# Side-chain swaps in an antibody against a Paracoccus solute binding protein

The target was the transferrin-binding protein-like solute binding protein of Paracoccus.

Target sequence: MGLLEDWENAPYTTVSQMPQTGTATYRGVAMYGEGEVLSSAEMQANFANDSISGRLHNFQAQNGTPISGEVAIRNGVITGAEYSATLAGQLSAAGERASVSGTAYGDFSGRQAEIVDGSISAQVETSYGTEYVSGEMILKR

Starting antibody Fv, with heavy (HC) and light (LC) chains each numbered sequentially: VH: QVKLQQSGAEFVKAGASVKLSCKTSGYTNTGYRMHWVKQSPGQGLEWIGEILMLDGDTNYNQKFKGKATLTVDKSSSTAYMHLNSLTSEDSAVYYCTSQKKRTYSWGQGTTVTVSS VL: DIELTQSPLSLPVSLGDQASISCTSSQSSLDENYFAQLHWYLQKPGQSPKLLIYTVSLRASGVPDRFSGSGSGTDFTLKISRVEAADLGIYFCSQIYRRPTTFGGGTKLEIK

In silico complex, binder last:
């Protein structure tokens, strides 16, 4: 039983179930496009001040192209049992640098907010122009 | 397999109220949102609101506040939508639709016909 | 509220054609916070809508790969590489990241 199944079966966290104090570290995976690229994901939530932040790292292209760099998850705000955050970072692949900016939105799941998910929307700027990339991530503590 | 069973067609007079139901099966818990959507001929789809099946927390489209009231019976996994003070503009097909993670399901629709 | 404008309203095709349907968001000043939650639905005659694409470009379970979604800025596109009879009906885009959830006005894909 993996992270995806746990996430799919977990009830959304209600507002009254959300922690009011403390911090949590969530670790998981992100998938971009149809799975052409994967990454690791980490996030830290502070429930006392309703902040959340993290990083996307360890990018893996399924075609074998090496990817280096990471993308920060910044300025995240928890509202109720949801969050929004911005993305910013730089990646390099096949000698081409990419500047990444975007957003993540997501929900908490479980009776104690054990799981957090995210929808990722990013602009990827290269010498070839700007492309929009969609992704999704699932993390647990 | 998730199924949403909606109540039958309603033929009602202007000024009356109607209560529509949407019964779910196939979910393992009530931690999901039920949405209600209106489809009028030629006007497309309008989101009415949503309710969390677990605890009845609601969000409404401002356009439908005062018109629609969403409730849930958690023990029977049934969501309800009450429409009050009906006019001919309320004649439409009403859908319930559930969204839990990557699982998306729609009911078959309930036609409401409001006569003068 | 975010308005979603679809074009064309009607798209006559022959079977086997490529089809392209556009959805444009009214909030051109939206920062990057809004774009990840755009979805596409197909409603066949006499049926309820069925999800095809979620989060701009991700295919729902069981949706064939001749359906693809993409987006740039406030503009989003659904493409069908080879139209089959089962693809005929009305296509809707929707956004769910900002309440109220809104839908495009629809695009009818029909036989010439």
């Amino acid at each position: 039983m993996g992270l995806l199944e746990d996430w799919e079966n977990a009830p959304y966290t209600t507002v009254s179930q959300m922690p009011q104090t403390g911090t949590a570290t969530y670790r998981g995976v992100a998938m971009y496009g149809e799975g052409e690229v994967l990454s690791s994901a980490e996030m830290q939530a502070n429930f006392a001040n309703d902040s959340i932040s993290g990083r996307l790292h360890n990018f893996q292209a399924q075609n074998g192209t090496p990817i280096s760099g990471e993308v920060a998850i910044r300025n995240g705000v928890i509202t109720g049992a949801e969050y929004s955050a911005t993305l910013a970072g730089q990646l390099s692949a096949a000698g081409e640098r990419a500047s990444v900016s975007g957003t993540a939105y997501g929900d908490f799941s479980g009776r104690q907010a054990e799981i957090v998910d995210g929808s990722i929307s990013a602009q990827v700027e290269t010498s070839y122009g700007t492309e929009y990339v969609s992704g999704e991530m699932i993390l647990k503590r | 397999q998730v199924k949403l069973q909606q109540s039958g067609a309603e033929f009602v007079k202007a000024g009356a109220s109607v209560k529509l139901s949407c019964k779910t099966s196939g979910y393992t818990n009530t931690g999901y949102r039920m949405h209600w959507v209106k489809q009028s001929p030629g006007q497309g789809l309008e989101w009415i609101g949503e309710i969390l099946m677990l605890d009845g927390d609601t969000n409404y489209n401002q356009k439908f506040k005062g018109k629609a009231t969403l409730t849930v019976d958690k023990s029977s996994s049934t969501a309800y939508m009450h429409l009050n003070s009906l006019t001919s503009e309320d004649s439409a097909v009403y859908y319930c639709t559930s969204q839990k993670k990557r699982t998306y399901s729609w009911g078959q629709g309930t036609t409401v016909t409001v006569s003068s | 509220d975010i308005e979603l404008t679809q074009s064309p309203l009607s798209l006559p095709v022959s079977l086997g054609d490529q089809a392209s349907i556009s959805c444009t968001s009214s909030q051109s000043s939206l920062d990057e916070n809004y774009f990840a939650q755009l979805h596409w639905y197909l409603q066949k005659p006499g049926q309820s809508p069925k999800l095809l694409i979620y989060t701009v470009s991700l295919r729902a379970s069981g949706v064939p790969d001749r359906f693809s979604g993409s987006g740039s800025g406030t503009d989003f596109t659904l493409k069908i590489s080879r139209v089959e009879a089962a693809d005929l009906g009305i296509y809707f885009c929707s956004q769910i990241y900002r309440r109220p959830t809104t839908f495009g006005g629809g695009t009818k894909l029909e036989i010439k």

All structures and binding outcomes here were predicted computationally, and none was measured in an assay.

## HC R102H

HC R102, in CDR-H3, lay against target W7 and formed a salt bridge with target E136 (residues without HC or LC are the target's throughout). The swap to histidine brought a predicted loss in affinity, and the parent, the best design so far, was kept. The candidate could not be placed reliably. Histidine, shorter and mostly neutral, probably could not sustain the salt bridge.

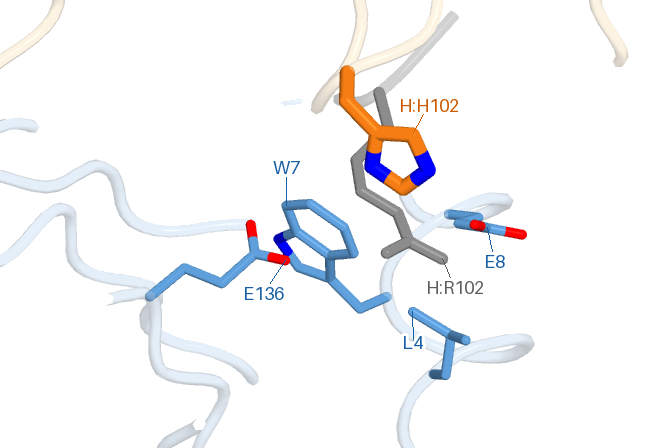
HC R102H laid onto the parent's pose near W7 and E136, with the old side chain gray, the new one orange and target residues blue. Only one of the repeated predictions is pictured each time, with dashes for its possible hydrogen bonds; the description keeps to bonds found in a majority of the models.

## LC L58S

LC L58, in CDR-L2, rested on G33 and E136. Relative to the parent, serine seemed to disfavor complex formation in the model. No dependable pose emerged, but a small polar residue would plausibly lose leucine's nonpolar packing.

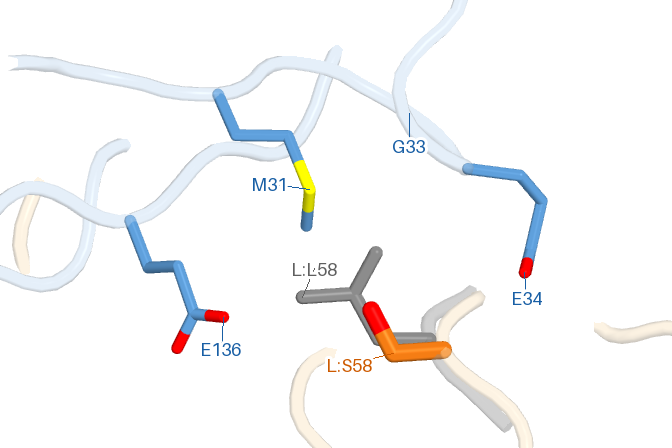
LC L58S overlaid on the parent's pose beside G33 and E136.

## LC E32N + LC L58K

LC E32, in CDR-L1, touched G102 and T103 and hydrogen-bonded to T103 through its backbone, while LC L58 covered G33 and E136. The binder bearing both swaps was predicted to underperform the parent. Its placement was uncertain. Losing leucine may again have mattered, though the swaps could not be judged separately.

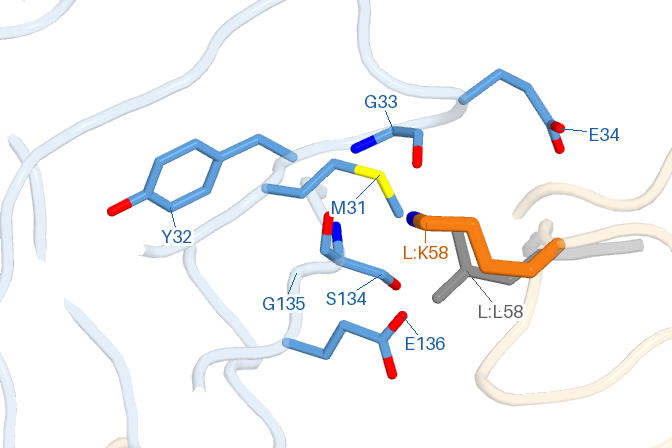
LC L58K superposed on the parent's pose near G33, E34 and E136.

## HC N29S

HC N29, in CDR-H1, hydrogen-bonded to the backbone of N9 and leaned on P11. The serine variant showed a computed loss in affinity. Its binding geometry was unresolved, though serine may have been too short to span both partners.

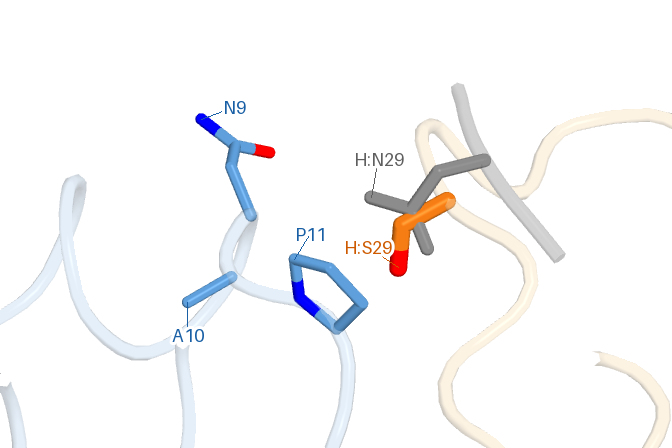
HC N29S laid onto the parent's pose beside N9, A10 and P11.

## HC K101R

HC K101, in CDR-H3, lay against W7, E8 and Y12. It hydrogen-bonded to S109, to the backbone of A10 and, through its own backbone, to Y12. Arginine was predicted to disfavor complex formation. No trustworthy pose resulted. Charge was conserved, so the site probably depended on the size and bonding geometry of lysine.

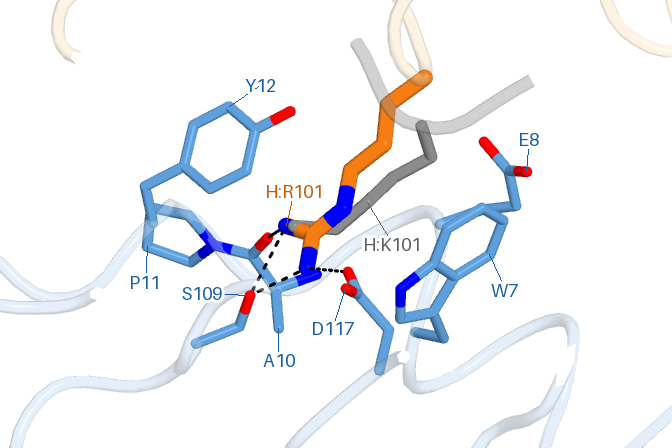
HC K101R with W7, E8, A10, Y12 and S109.

## LC R59Y

LC R59, in CDR-L2, touched E34 and formed a salt bridge with it. The binder bearing tyrosine underperformed the parent in the prediction. The model settled on no clear arrangement, and the likeliest cost was the missing positive charge opposite E34.

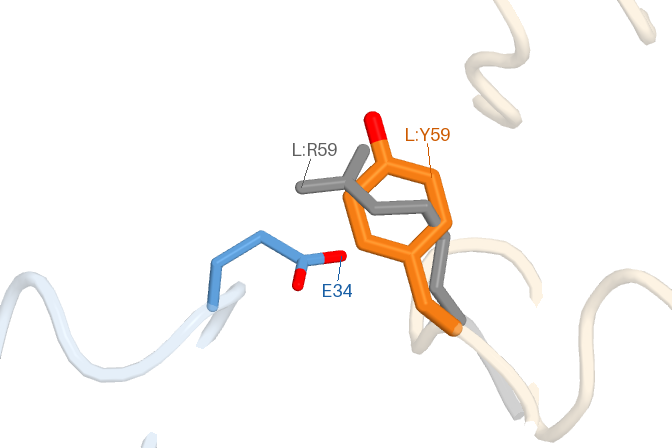
LC R59Y overlaid on the parent's pose beside E34.

## HC G31V

HC G31, in CDR-H1, shared a backbone-to-backbone hydrogen bond with Y12. Valine gave a predicted loss in affinity. The complex was poorly defined. A branched side chain may have obstructed this close approach or restricted the loop's shape.

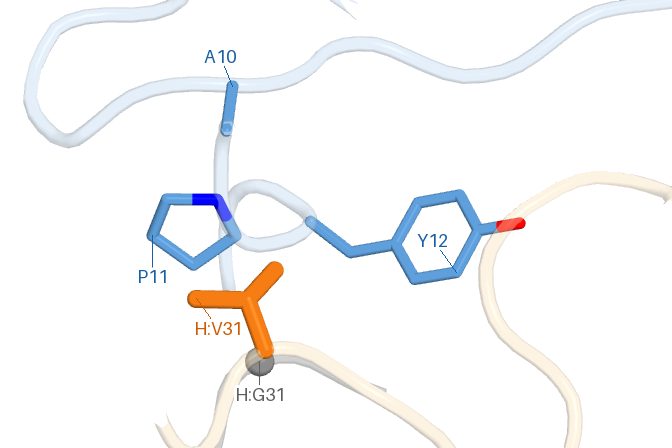
HC G31V superposed on the parent's pose near A10, P11 and Y12.

## LC A36Q

LC A36, in CDR-L1, sat against S119 on a target strand. Glutamine seemed to disfavor the modelled complex, so the starting design remained the parent. The candidate had no convincing pose, perhaps because the larger residue lacked room.

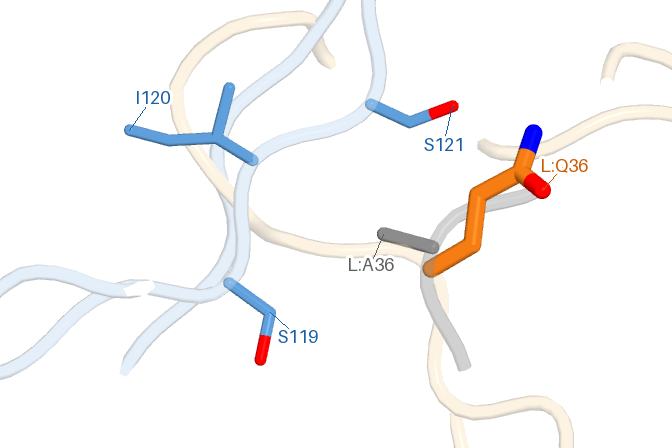
LC A36Q laid onto the parent's pose beside S119, I120 and S121.

## HC K100Y

HC K100, in CDR-H3, only grazed E8, N9, A10 and Y12. The binder bearing tyrosine was predicted to outperform the parent and replaced it.

HC Y100 hydrogen-bonded to the backbones of E8 and A10 and packed against Y12, while HC K101 gained a bond to the W7 backbone. A rigid ring with a polar tip apparently suited this stretch better than a flexible lysine. The gain came although HC R33 lost its salt bridges with E82 and D107.

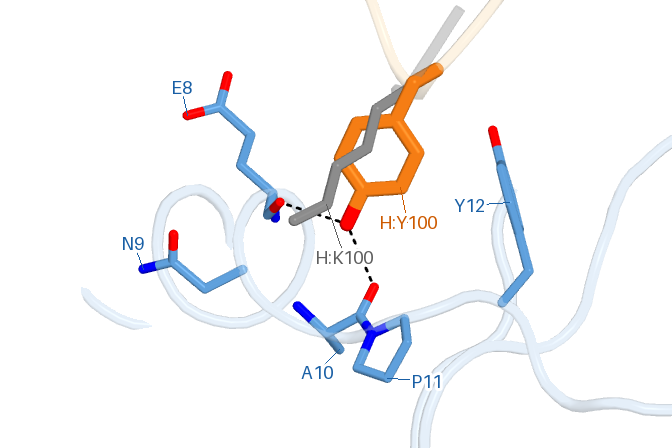
HC K100Y beside the target segment from E8 to Y12.

## LC S57N

LC S57, in CDR-L2, hydrogen-bonded to S134 through both backbone and side chain. Asparagine brought a computed loss in affinity and was dropped.

LC N57 kept a side-chain bond to S134 but not the backbone one. LC T55 shifted its packing from S119 to S134, HC L54 settled against T14, and HC Y100 lost its bond to E8. The larger residue may have nudged the binder away from a close fit along the strand.

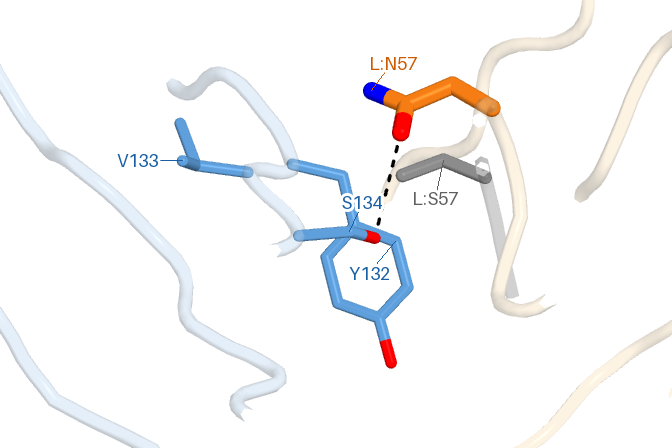
LC S57N beside Y132, V133 and S134.

## HC K101V

HC K101 now bonded to the backbones of W7 and A10, as well as to Y12 and S109, and still lay against W7, E8 and Y12. Valine was predicted to disfavor complex formation strongly, and the parent stood. No reliable pose was found. Valine has neither lysine's reach nor its amine, and together with the arginine result this suggested a specific need for lysine.

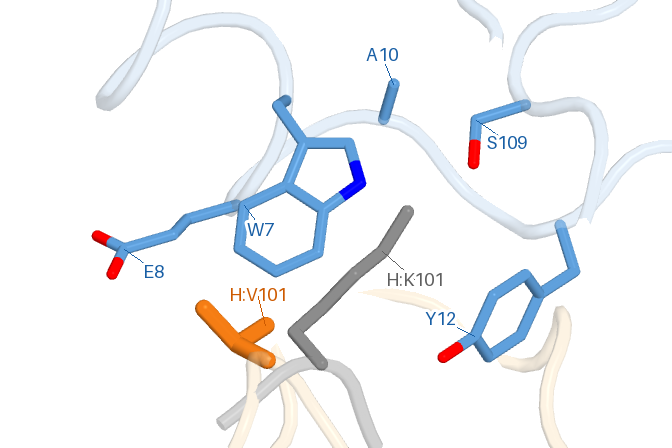
HC K101V overlaid on the parent's pose near W7, A10, Y12 and S109.

## HC L54E

HC L54, in CDR-H2, made only glancing contact with T14. The binder bearing glutamate outperformed the parent by a wide predicted margin and was carried forward.

HC E54 packed against T14, a modest change that did not explain so large a gain. A polar residue may have suited this loop surface better. A salt bridge to R111 appeared in a later model, but was not evident at this step.

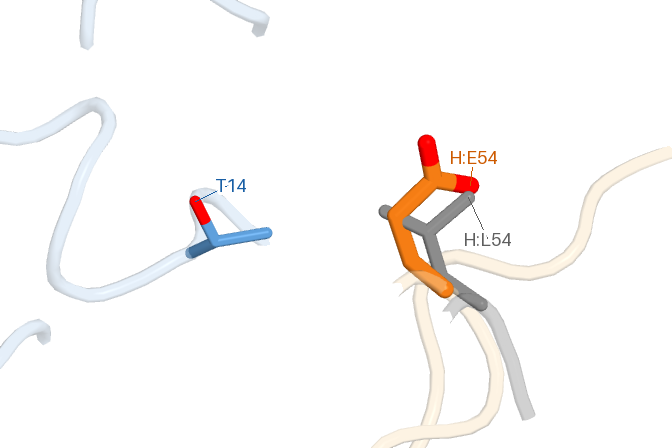
HC L54E beside T14.

## HC D57E + LC V56D

HC D57, in CDR-H2, had no lasting target contact, and LC V56, in CDR-L2, merely brushed S121 and S134. The double variant showed a predicted gain in affinity and became the parent.

HC E57 reached V15, and LC D56 hydrogen-bonded to S121. HC D55 also came to rest on T14, and LC Q37 gained packing and a hydrogen bond to the backbone at S119. Added length and a carboxylate facing a serine were both plausible benefits, but neither swap was tested alone.

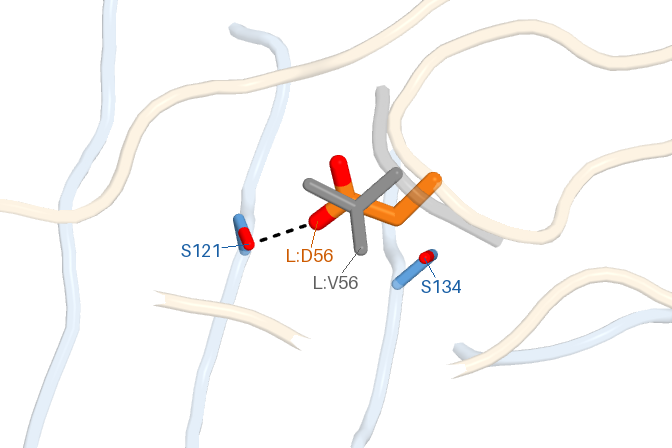
LC V56D with S121 and S134.

## LC F35A

LC F35, in CDR-L1, spread across S101, G102, T103 and Q123. Alanine seemed to leave predicted complex formation about unaffected, and the parent was retained. LC A35 touched only T103, so the ring's broad contact with this largely polar patch apparently contributed little.

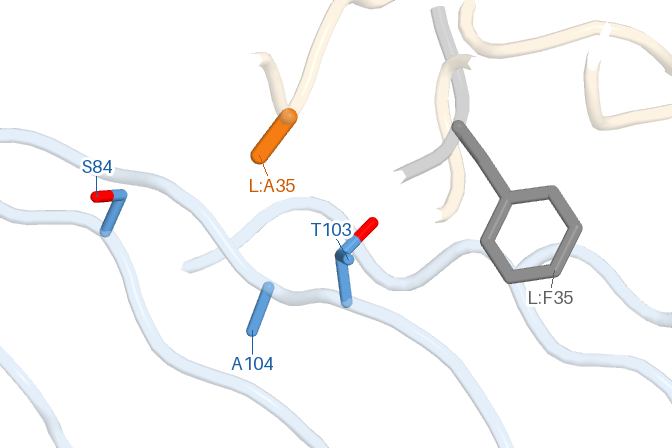
LC F35A near T103 and A104, with the parent laid onto the candidate's pose.

## HC D55K + HC R102K

HC D55, in CDR-H2, rested on T14, while HC R102 still engaged W7 and E136. The binder bearing both lysines was predicted to underperform the parent severely and was set aside. It could not be positioned with confidence. Charge reversal next to HC E54, loss of arginine's flat guanidinium group, or both could have been responsible.

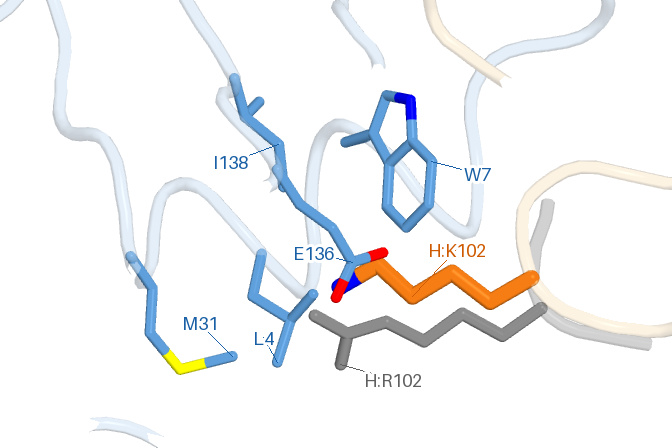
HC R102K superposed on the parent's pose near W7 and E136.

## LC L38F

LC L38, in CDR-L1, made no persistent contact with the target. Phenylalanine gave essentially no change in predicted affinity and was not adopted. LC F38 also stayed clear of the target, which probably explained the indifference. A new hydrogen bond from framework residue LC S72 to Y132 brought no evident benefit.

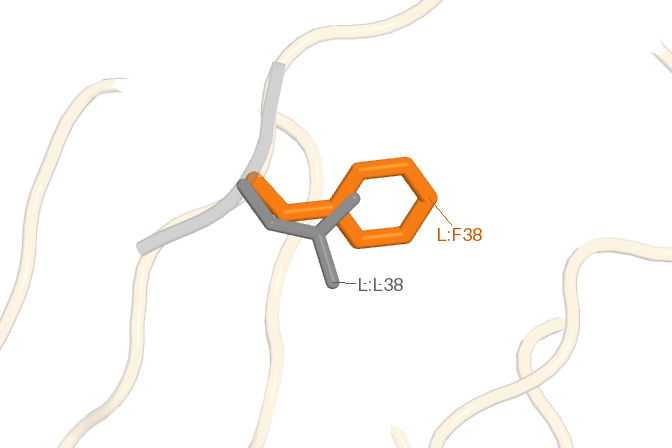
LC L38F, with no target residue close enough to be drawn.

## The resulting design

The best design carried HC L54E + HC D57E + HC K100Y + LC V56D. It was predicted to bind far better than the starting antibody, with a confidently modelled interface that again included the HC R33 salt bridges.

Final sequence: VH: QVKLQQSGAEFVKAGASVKLSCKTSGYTNTGYRMHWVKQSPGQGLEWIGEILMEDGETNYNQKFKGKATLTVDKSSSTAYMHLNSLTSEDSAVYYCTSQYKRTYSWGQGTTVTVSS VL: DIELTQSPLSLPVSLGDQASISCTSSQSSLDENYFAQLHWYLQKPGQSPKLLIYTDSLRASGVPDRFSGSGSGTDFTLKISRVEAADLGIYFCSQIYRRPTTFGGGTKLEIK

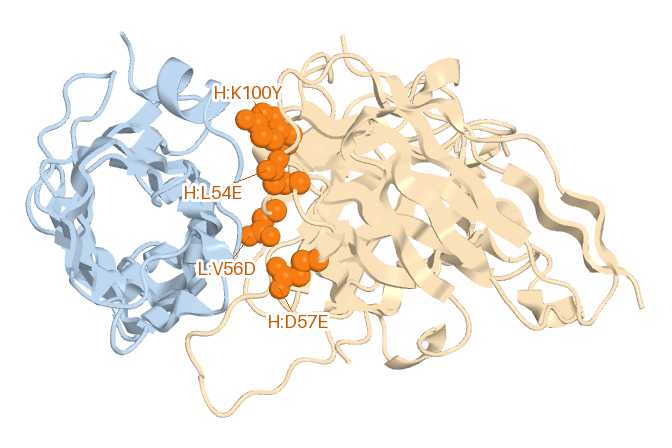
The whole final complex, with the target pale blue, the binder pale orange and side chains that differ from the start as orange spheres.

## What the target wants from a binder

Along the target segment from W7 to Y12, the predictions favored tyrosine at HC 100 and lysine at HC 101, both bonding to the target's backbone, supported by asparagine at HC 29 and glycine at HC 31. They favored arginine at HC 102 and LC 59, opposite E136 and E34, and glutamate at HC 54, near T14 and R111.

Against the target's strands, they favored small residues at LC 36 and LC 57 and leucine at LC 58. Glutamate at HC 57 and aspartate at LC 56 were supported only as a pair. LC 35 tolerated alanine, and LC 38 tolerated phenylalanine.

The swaps to avoid were those that removed a salt bridge, added bulk at a close contact, trimmed HC N29 or LC L58, or replaced HC K101, even with arginine. The predicted gains came from giving loosely engaged positions polar side chains able to reach the target.